User: The target is a PBSX phage terminase small subunit-like N-terminal domain-containing protein from Bacteroidota.

Target sequence: MAKDRERQVAKKYFVEFYKSQKEIAEDLNVSEKTVGKWVAEGNWKAERDARINSTQNQAANLKSLISELTEKALELHEKIKIIEAKGLQASSEEKDLLIQHKKEATRISQEVAMYNKTLTQFQTNKLPLGLYIEVMEDVFKELQNYDKDLFLKTLDFQRNHLQTIAQKLG

Starting minibinder: SSPSSPDFEAFRRAVVRAKDRYGELAEEYGMEIDMEALRAFDPDAFLEALRAGDFERAERMLLAIL

A model of the two together, with the target as the first chain:
């Protein structure tokens, strides 16, 4: 088939890089209708949605790990403060523990920094939805200032739409 | 009121500004959004749907730009 290579690249762009059908058409010099046909035939929207959900699960797991490590670091800092408050009164065992606690706290801080970088990469694809919600809240605020009757008539629509978008972010 | 009234024009401009701001923010943060769908968003049709209580149509129009 004359466009098999383009179709394979288009799938990667759509599913993995979240490019629009129009951008893919422009990048590959094919019609938007052709890309739309490929998306429908291959069920690529469902595959993209599954990939987004898997990324969200990875981000949630990473947030839980970061929270656990942060709690451990806080416990270590408290133990360090207790021993340091003793000064010369600290036993030789407590002085050895102090060294161990400081090394572990440093290691945890480095791990948290590394995992936060990874978490930021996972969450980049969700930032546009948060910005969209901010813009739409401004639109509904302007509607209230302009036409209070229409604002009240559309109140359920406003809430339902923002809840739908918030679910996609959360 | 009608789509060409001064009151309606003020609100229509607010919708247009919001549309433009979403596009600007997407570009600033390096997001890949469907710019053709965003350009095709018709503020007048959206406001007409709200006035008519056609909230399924209004919802479809907003979701198309996501």
């Amino acid at each position: 088939m004359a466009k098999d290579r383009e179709r394979q690249v288009a799938k990667k762009y759509f599913v993995e890089f979240y490019k629009s059908q129009k951008e893919i058409a422009e990048d590959l010099n094919v019609s938007e209708k052709t890309v739309g046909k490929w998306v429908a035939e291959g069920n690529w929207k469902a595959e993209r949605d599954a990939r987004i959900n898997s990324t969200q699960n990875q981000a949630a797991n990473l947030k839980s790990l970061i929270s656990e490590l942060t709690e451990k670091a806080l416990e270590l800092h408290e133990k360090i403060k207790i021993i340091e408050a003793k000064g010369l009164q600290a036993s030789s065992e407590e002085k050895d523990l102090l060294i161990q606690h400081k090394k572990e706290a440093t290691r945890i801080s480095q791990e948290v920094a590394m995992y936060n970088k990874t978490l930021t990469q996972f969450q980049t694809n969700k930032l546009p939805l948060g910005l969209y919600i901010e813009v739409m809240e401004d639109v509904f605020k302007e509607l209230q200032n302009y036409d209070k009757d229409l604002f009240l008539k559309t109140l359920d629509f406003q809430r339902n739409h923002l809840q739908t978008i918030a679910q996609k972010l959360g | 009121s009608s789509p060409s009234s001064p009151d309606f024009e003020a609100f229509r401009r607010a919708v247009v500004r919001a549309k433009d701001r979403y596009g600007e923010l997407a570009e600033e943060y390096g997001m890949e959004i469907d710019m053709e769908a965003l350009r095709a968003f018709d503020p007048d049709a959206f406001l007409e749907a709200l006035r008519a209580g056609d909230f399924e149509r209004a919802e479809r129009m907003l979701l198309a730009i996501l």

How does this design sit?

Model: The binder's first helix lies along the target from L127 to Y146. Its third and fourth helices gather around target F157, and its terminal L66 reaches target Y132 and I165. All structures and binding outcomes here are computed predictions, not experimental measurements.

User: The first trial changes binder E32, a loop residue with no steady target contact. What happens to binding with E32→P?

Model: Predicted binding stays about level, so the start remains the working design. Proline only grazes target Q123, suggesting that this position contributes little to the interface.

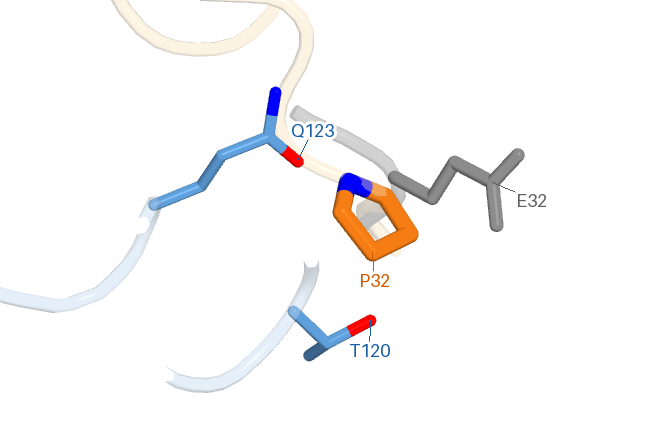
E32→P near target T120 and Q123, with the old side chain gray, the new one orange and target residues blue. Throughout, dashed lines are the polar contacts of just the one model drawn; the discussion ignores those that don't recur across predictions.

User: In the binder's first helix, F11 rests against target E142, L143 and Y146. Up, down or flat: binding after F11→L?

Model: Up, by prediction, and L11 enters the working design. Leucine keeps those partners. Binder V15 and A18 now meet target V139 and V135 respectively, and binder R17 forms a salt bridge with target D138, though binder M31 leaves target P128. The smaller side chain may let the helix settle better.

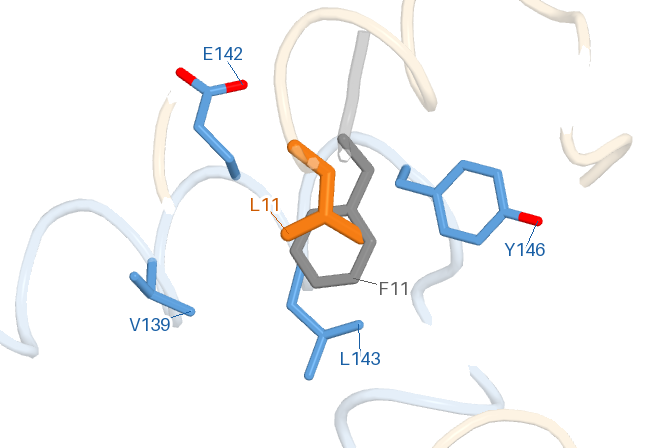
F11→L among target V139, E142, L143 and Y146.

User: Binder Y22, on the same helix, touches target Y132 in the starting design but now has no steady partner. What verdict would you give Y22→L?

Model: Favourable; modelled binding goes up, and the substitution is kept. Leucine lies against target Y132 and V135, while binder A18 loses V135. Binder L66 gains a backbone hydrogen bond to target K168. A compact hydrophobic side chain probably fits this patch more easily than tyrosine's ring and hydroxyl.

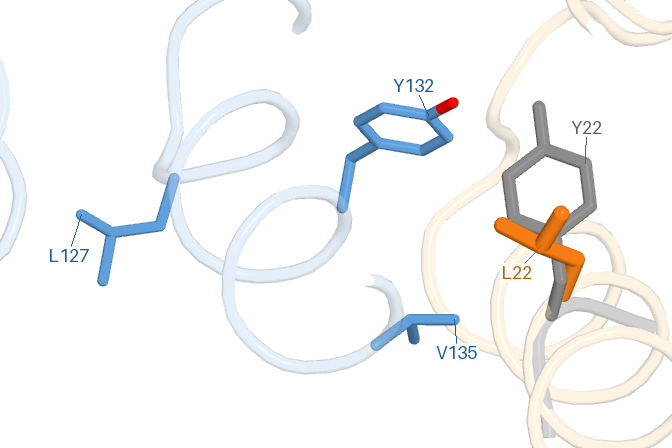
Y22→L beside target L127, Y132 and V135.

User: Binder D7, early in the first helix, leans on target Y146. Does D7→S improve binding, or is it a liability?

Model: Neither; it is predicted to be neutral and is not kept. Serine still meets target Y146, so the negative charge seems dispensable. The backbone hydrogen bond from binder L66 to target K168 disappears at no evident cost.

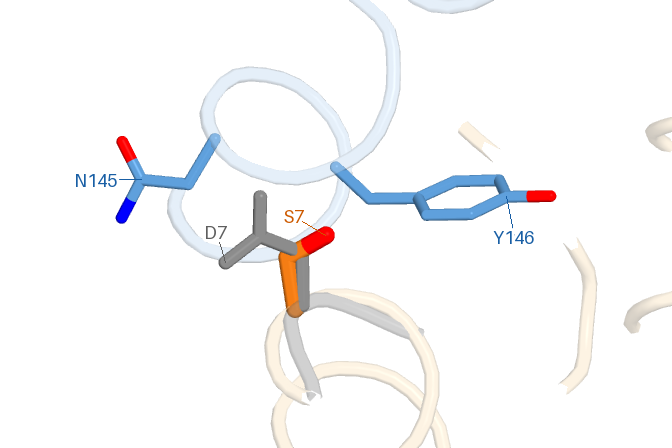
D7→S next to target N145 and Y146.

User: Binder E59, in the fourth helix, hydrogen-bonds to target H161, while binder L66 touches target Y132 and I165 and bonds to K168. What happens with E59→Q and L66→F together?

Model: Predicted binding improves, and both join the working design. Glutamine keeps its bond to target H161 and also reaches F157. Phenylalanine nestles against target Y132, I165 and K168. Binder L63 picks up target I165 as binder L62 loses target M136. The larger ring may fill its site better, but the gain cannot be assigned to either substitution alone.

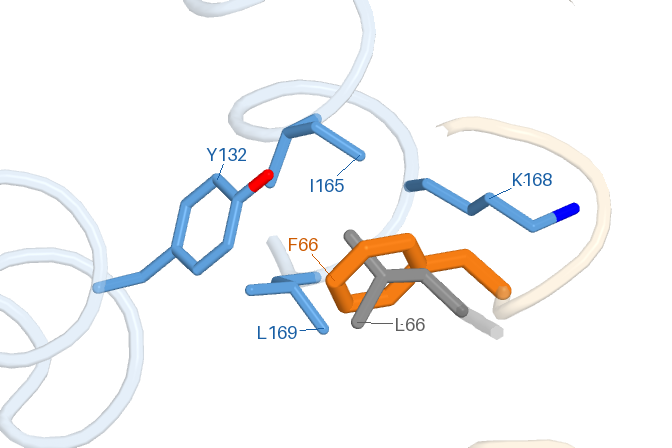
L66→F among target Y132, I165, K168 and L169.

User: P3, in the binder's opening loop, just brushes target Y146. Is binding up, down or flat after P3→R?

Model: Flat in the prediction, so proline stays. Arginine finds no lasting partner, and binder S1 loses its hydrogen bonds and packing with target Y146. Those contacts at the chain's tip apparently matter little.

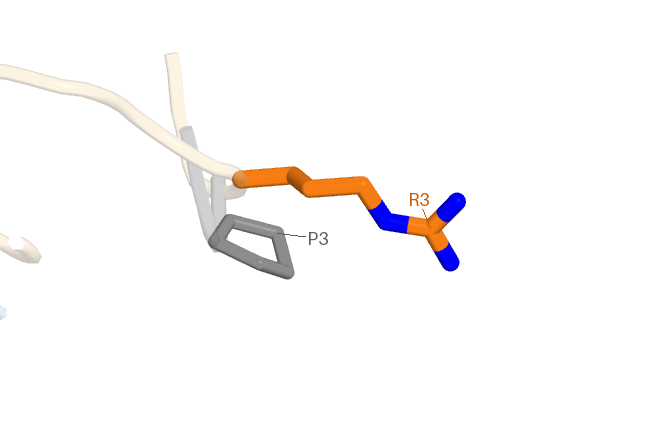
P3→R, with no target residue near enough to draw.

User: The binder's terminal F66 sits against target Y132, I165 and K168. What is your verdict on F66→Y?

Model: Strongly unfavourable; predicted binding falls a long way, and F66 stays. Tyrosine touches the same residues, so the contacts do not explain the drop. One possibility is that its added hydroxyl is costly to bury in largely nonpolar surroundings.

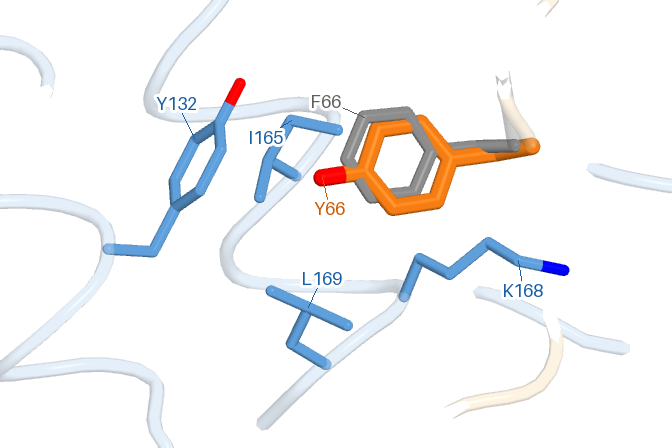
F66→Y with target Y132, I165, K168 and L169.

User: Binder Y29, in the first helix, touches target L127 and L131, and binder F46, in the third, touches target F157. Do Y29→F and F46→Q improve binding, or are they a liability?

Model: Together they are a large predicted liability, and neither is kept. Binder F29 meets target P128 and L131, while binder Q46 scarcely reaches target F157. Binder F55 and Q59 also lose that ring. Thinner packing around target F157 is a plausible cause, although the trial does not separate the substitutions.

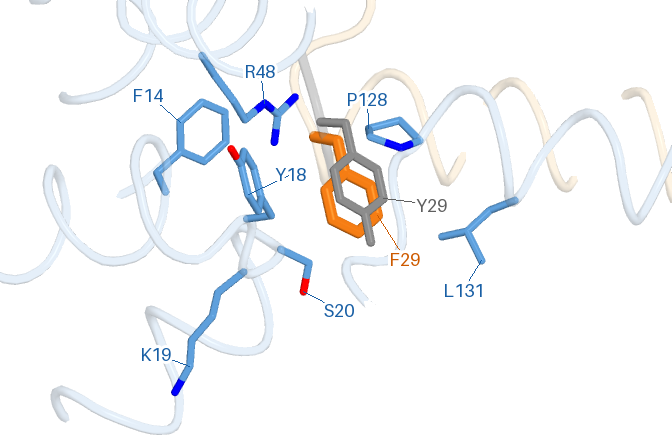
Y29→F with nearby target residues, including Y18, P128 and L131.

User: On the binder's first helix, R17 pairs with target D138 and L25 contacts target L131. What happens when the binder carries R17→Y and L25→M?

Model: Binding is expected to stay level, so the working design is unchanged. Tyrosine trades the salt bridge for contact with target V135, and methionine spans target L131 and Y132. Binder A14 and Y29 gain target V139 and P128 respectively. Added packing may offset the lost charge pair, or that pair may be worth little.

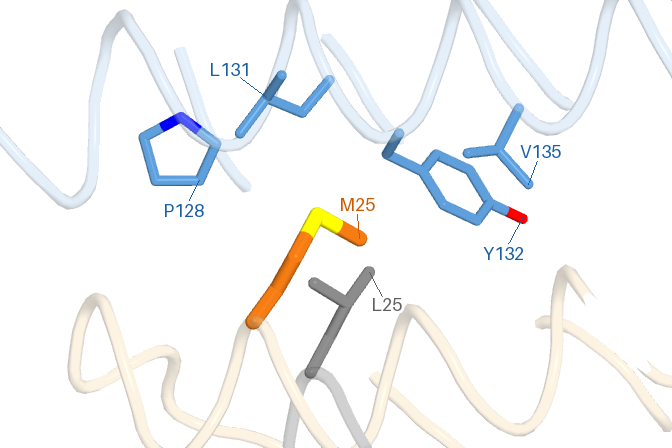
L25→M near target P128, L131, Y132 and V135.

User: Binder Q59 touches target F157 and hydrogen-bonds to H161, and binder F66 meets target Y132, I165 and K168. Up, down or flat after Q59→F with F66→N?

Model: Sharply down in the prediction, and both are discarded. The binder shifts on the target. Its F59 contacts target F157 and I165 without the H161 bond, while its N66 abandons the old site for target L127. Binder L22 and L25 lose target Y132 and L131 respectively. Removing the terminal ring, the hydrogen bond or both may unseat the binder.

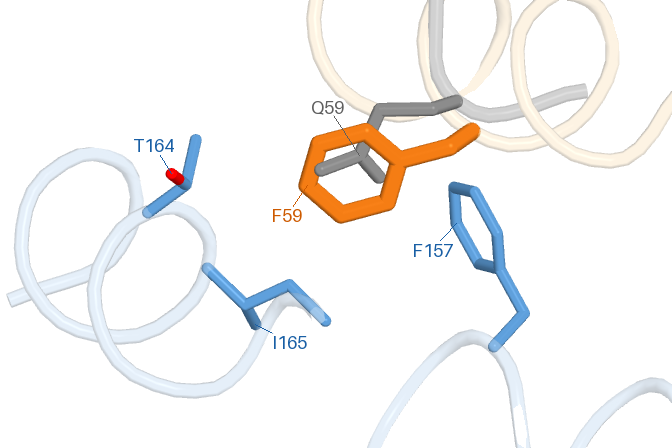
Q59→F beside target F157, T164 and I165.

User: Binder F8, in the first helix, touches target Y146, and binder F55, in the fourth, covers target K153, T154 and F157. How would you judge F8→V with F55→T?

Model: Unfavourable; computed binding goes down, so both phenylalanines stay. Valine still meets target Y146, and threonine retains target T154 and F157 but not K153. Binder S1 also lets go of target Y146. The smaller side chains probably bury less surface, though their separate effects are unknown.

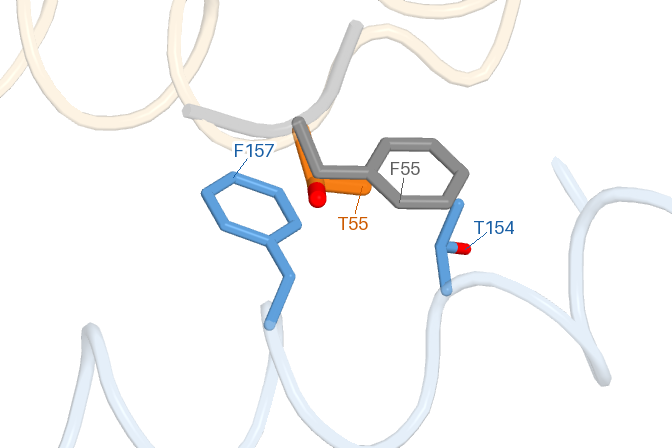
F55→T against target T154 and F157.

User: Binder L11 lies against target E142, L143 and Y146. Is the reversal L11→F an improvement or a liability?

Model: A predicted liability, so leucine remains. The ring meets target V139, E142 and L143 but not Y146. Binder V15 loses target V139, and binder L22 moves from target Y132 to L127. As the earlier trial suggests, extra bulk here seems to disturb the seating of the whole helix.

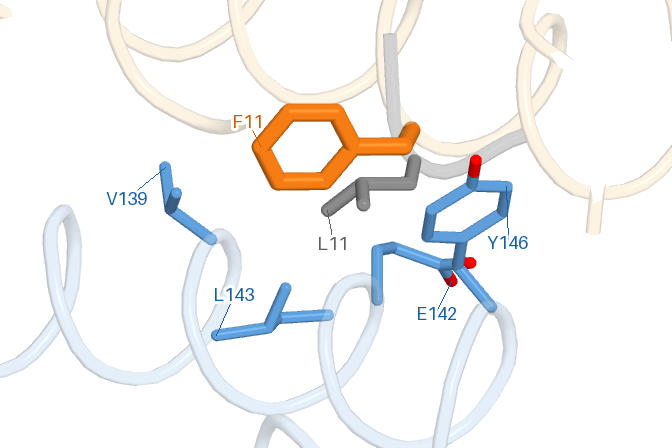
L11→F among target V139, E142, L143 and Y146.

User: Binder R51, in the third helix, hydrogen-bonds to target Y146, and binder F66 adjoins target Y132, I165 and K168. What happens with R51→W plus F66→Y?

Model: Modelled binding deteriorates greatly, and the pair is dropped. Tryptophan rests on target Y146 and L150, tyrosine keeps the old partners, and binder V15 loses target V139. Since F66→Y causes a large predicted drop alone, it could account for this one, leaving the tryptophan's effect unclear.

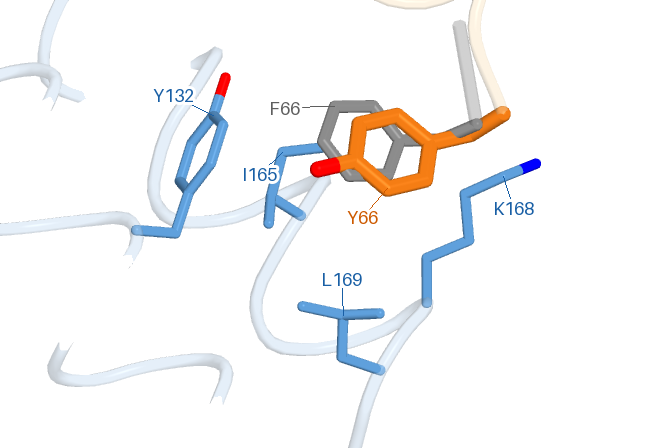
F66→Y near target Y132, I165, K168 and L169.

User: Binder V16 is on the first helix, with no regular target contact. Up, down or flat after V16→E?

Model: Flat, as modelled, and valine stays. Glutamate makes no steady contact either, so the charge is probably tolerated because it lies outside the interface.

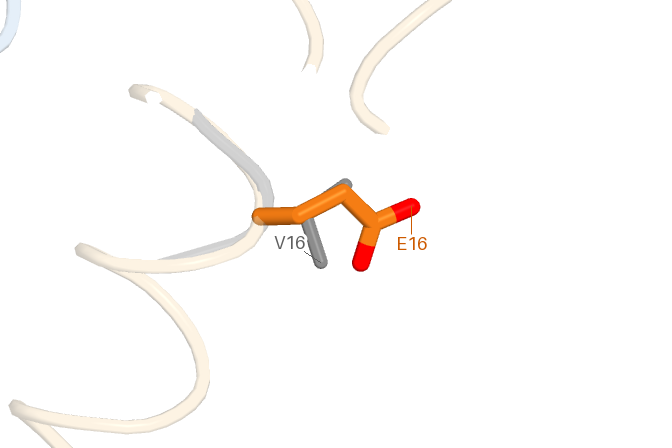
V16→E, with no target residue within drawing range.

User: Binder F46 rests against target F157, and binder F66 against target Y132, I165 and K168. What verdict would you give F46→S with F66→Y?

Model: Very unfavourable; predicted binding drops steeply, and neither enters the working design. Serine loses target F157, while tyrosine keeps target Y132 and I165 and exchanges K168 for L169. Binder A14 gains target V139. The tyrosine could again explain the fall by itself, so the cost of removing the ring at binder position 46 remains uncertain.

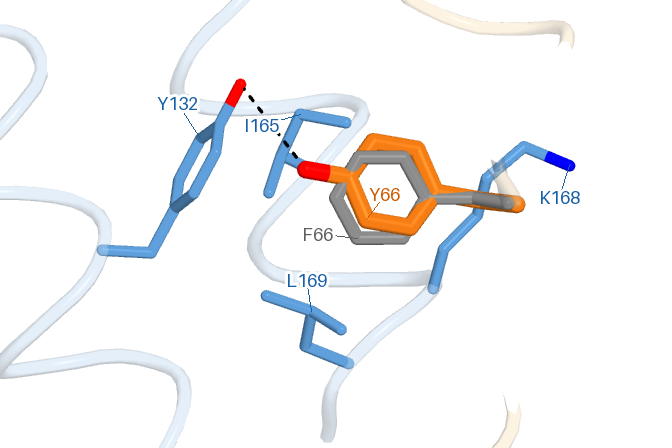
F66→Y beside target Y132, I165, K168 and L169.

User: Binder D7 still leans on target Y146. In the present working design, does D7→S improve binding, or is it a liability?

Model: Neither; it is again predicted to be neutral, and D7 is retained. Serine preserves the contact with target Y146, which seems to accept either short polar side chain.

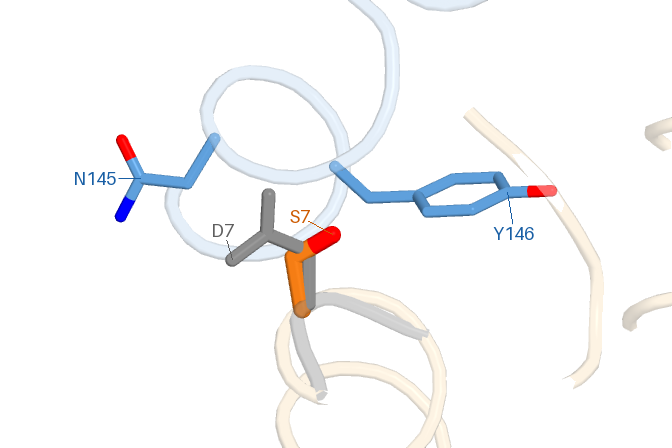
D7→S alongside target N145 and Y146.

User: Which design comes out best overall?

Model: The working design carrying F11→L, Y22→L, E59→Q and L66→F. It is predicted to bind far better than the start, and its interface is modelled with confidence.

Final sequence: SSPSSPDFEALRRAVVRAKDRLGELAEEYGMEIDMEALRAFDPDAFLEALRAGDFERAQRMLLAIF

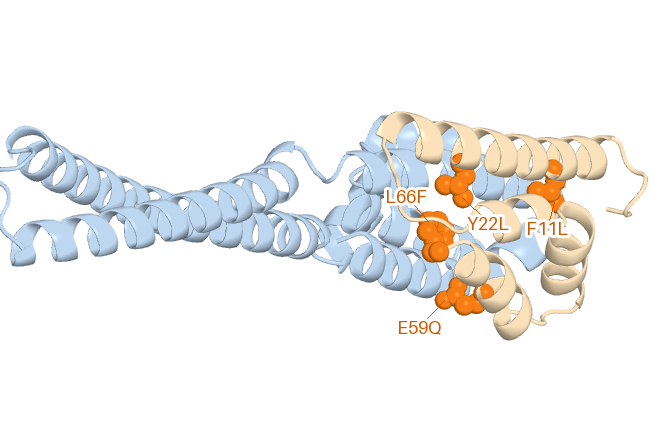
The whole final complex, with the target pale blue, the binder pale orange and the side chains that differ from the start as orange spheres.

User: What does this target want from a binder?

Model: The predictions favour a mostly hydrophobic face with side chains of the proper size. On the binder's first helix, they prefer leucine to phenylalanine at 11, against target E142, L143 and Y146, and leucine to tyrosine at 22, against target Y132. At the binder's end they favour F66, set among target Y132, I165 and K168. That ring arrives together with binder Q59, which hydrogen-bonds to target H161 and touches F157.

They also favour keeping binder F46 and F55 around target F157. Designs with smaller polar residues there fare worse, though always alongside another substitution. The clearest thing to avoid is tyrosine at binder 66, since every design carrying it suffers a large predicted loss, as does the one pairing N66 with F59. Binder positions 3, 7, 16 and 32, and 17 and 25 as a pair, accept the substitutions tried with little change in predicted binding.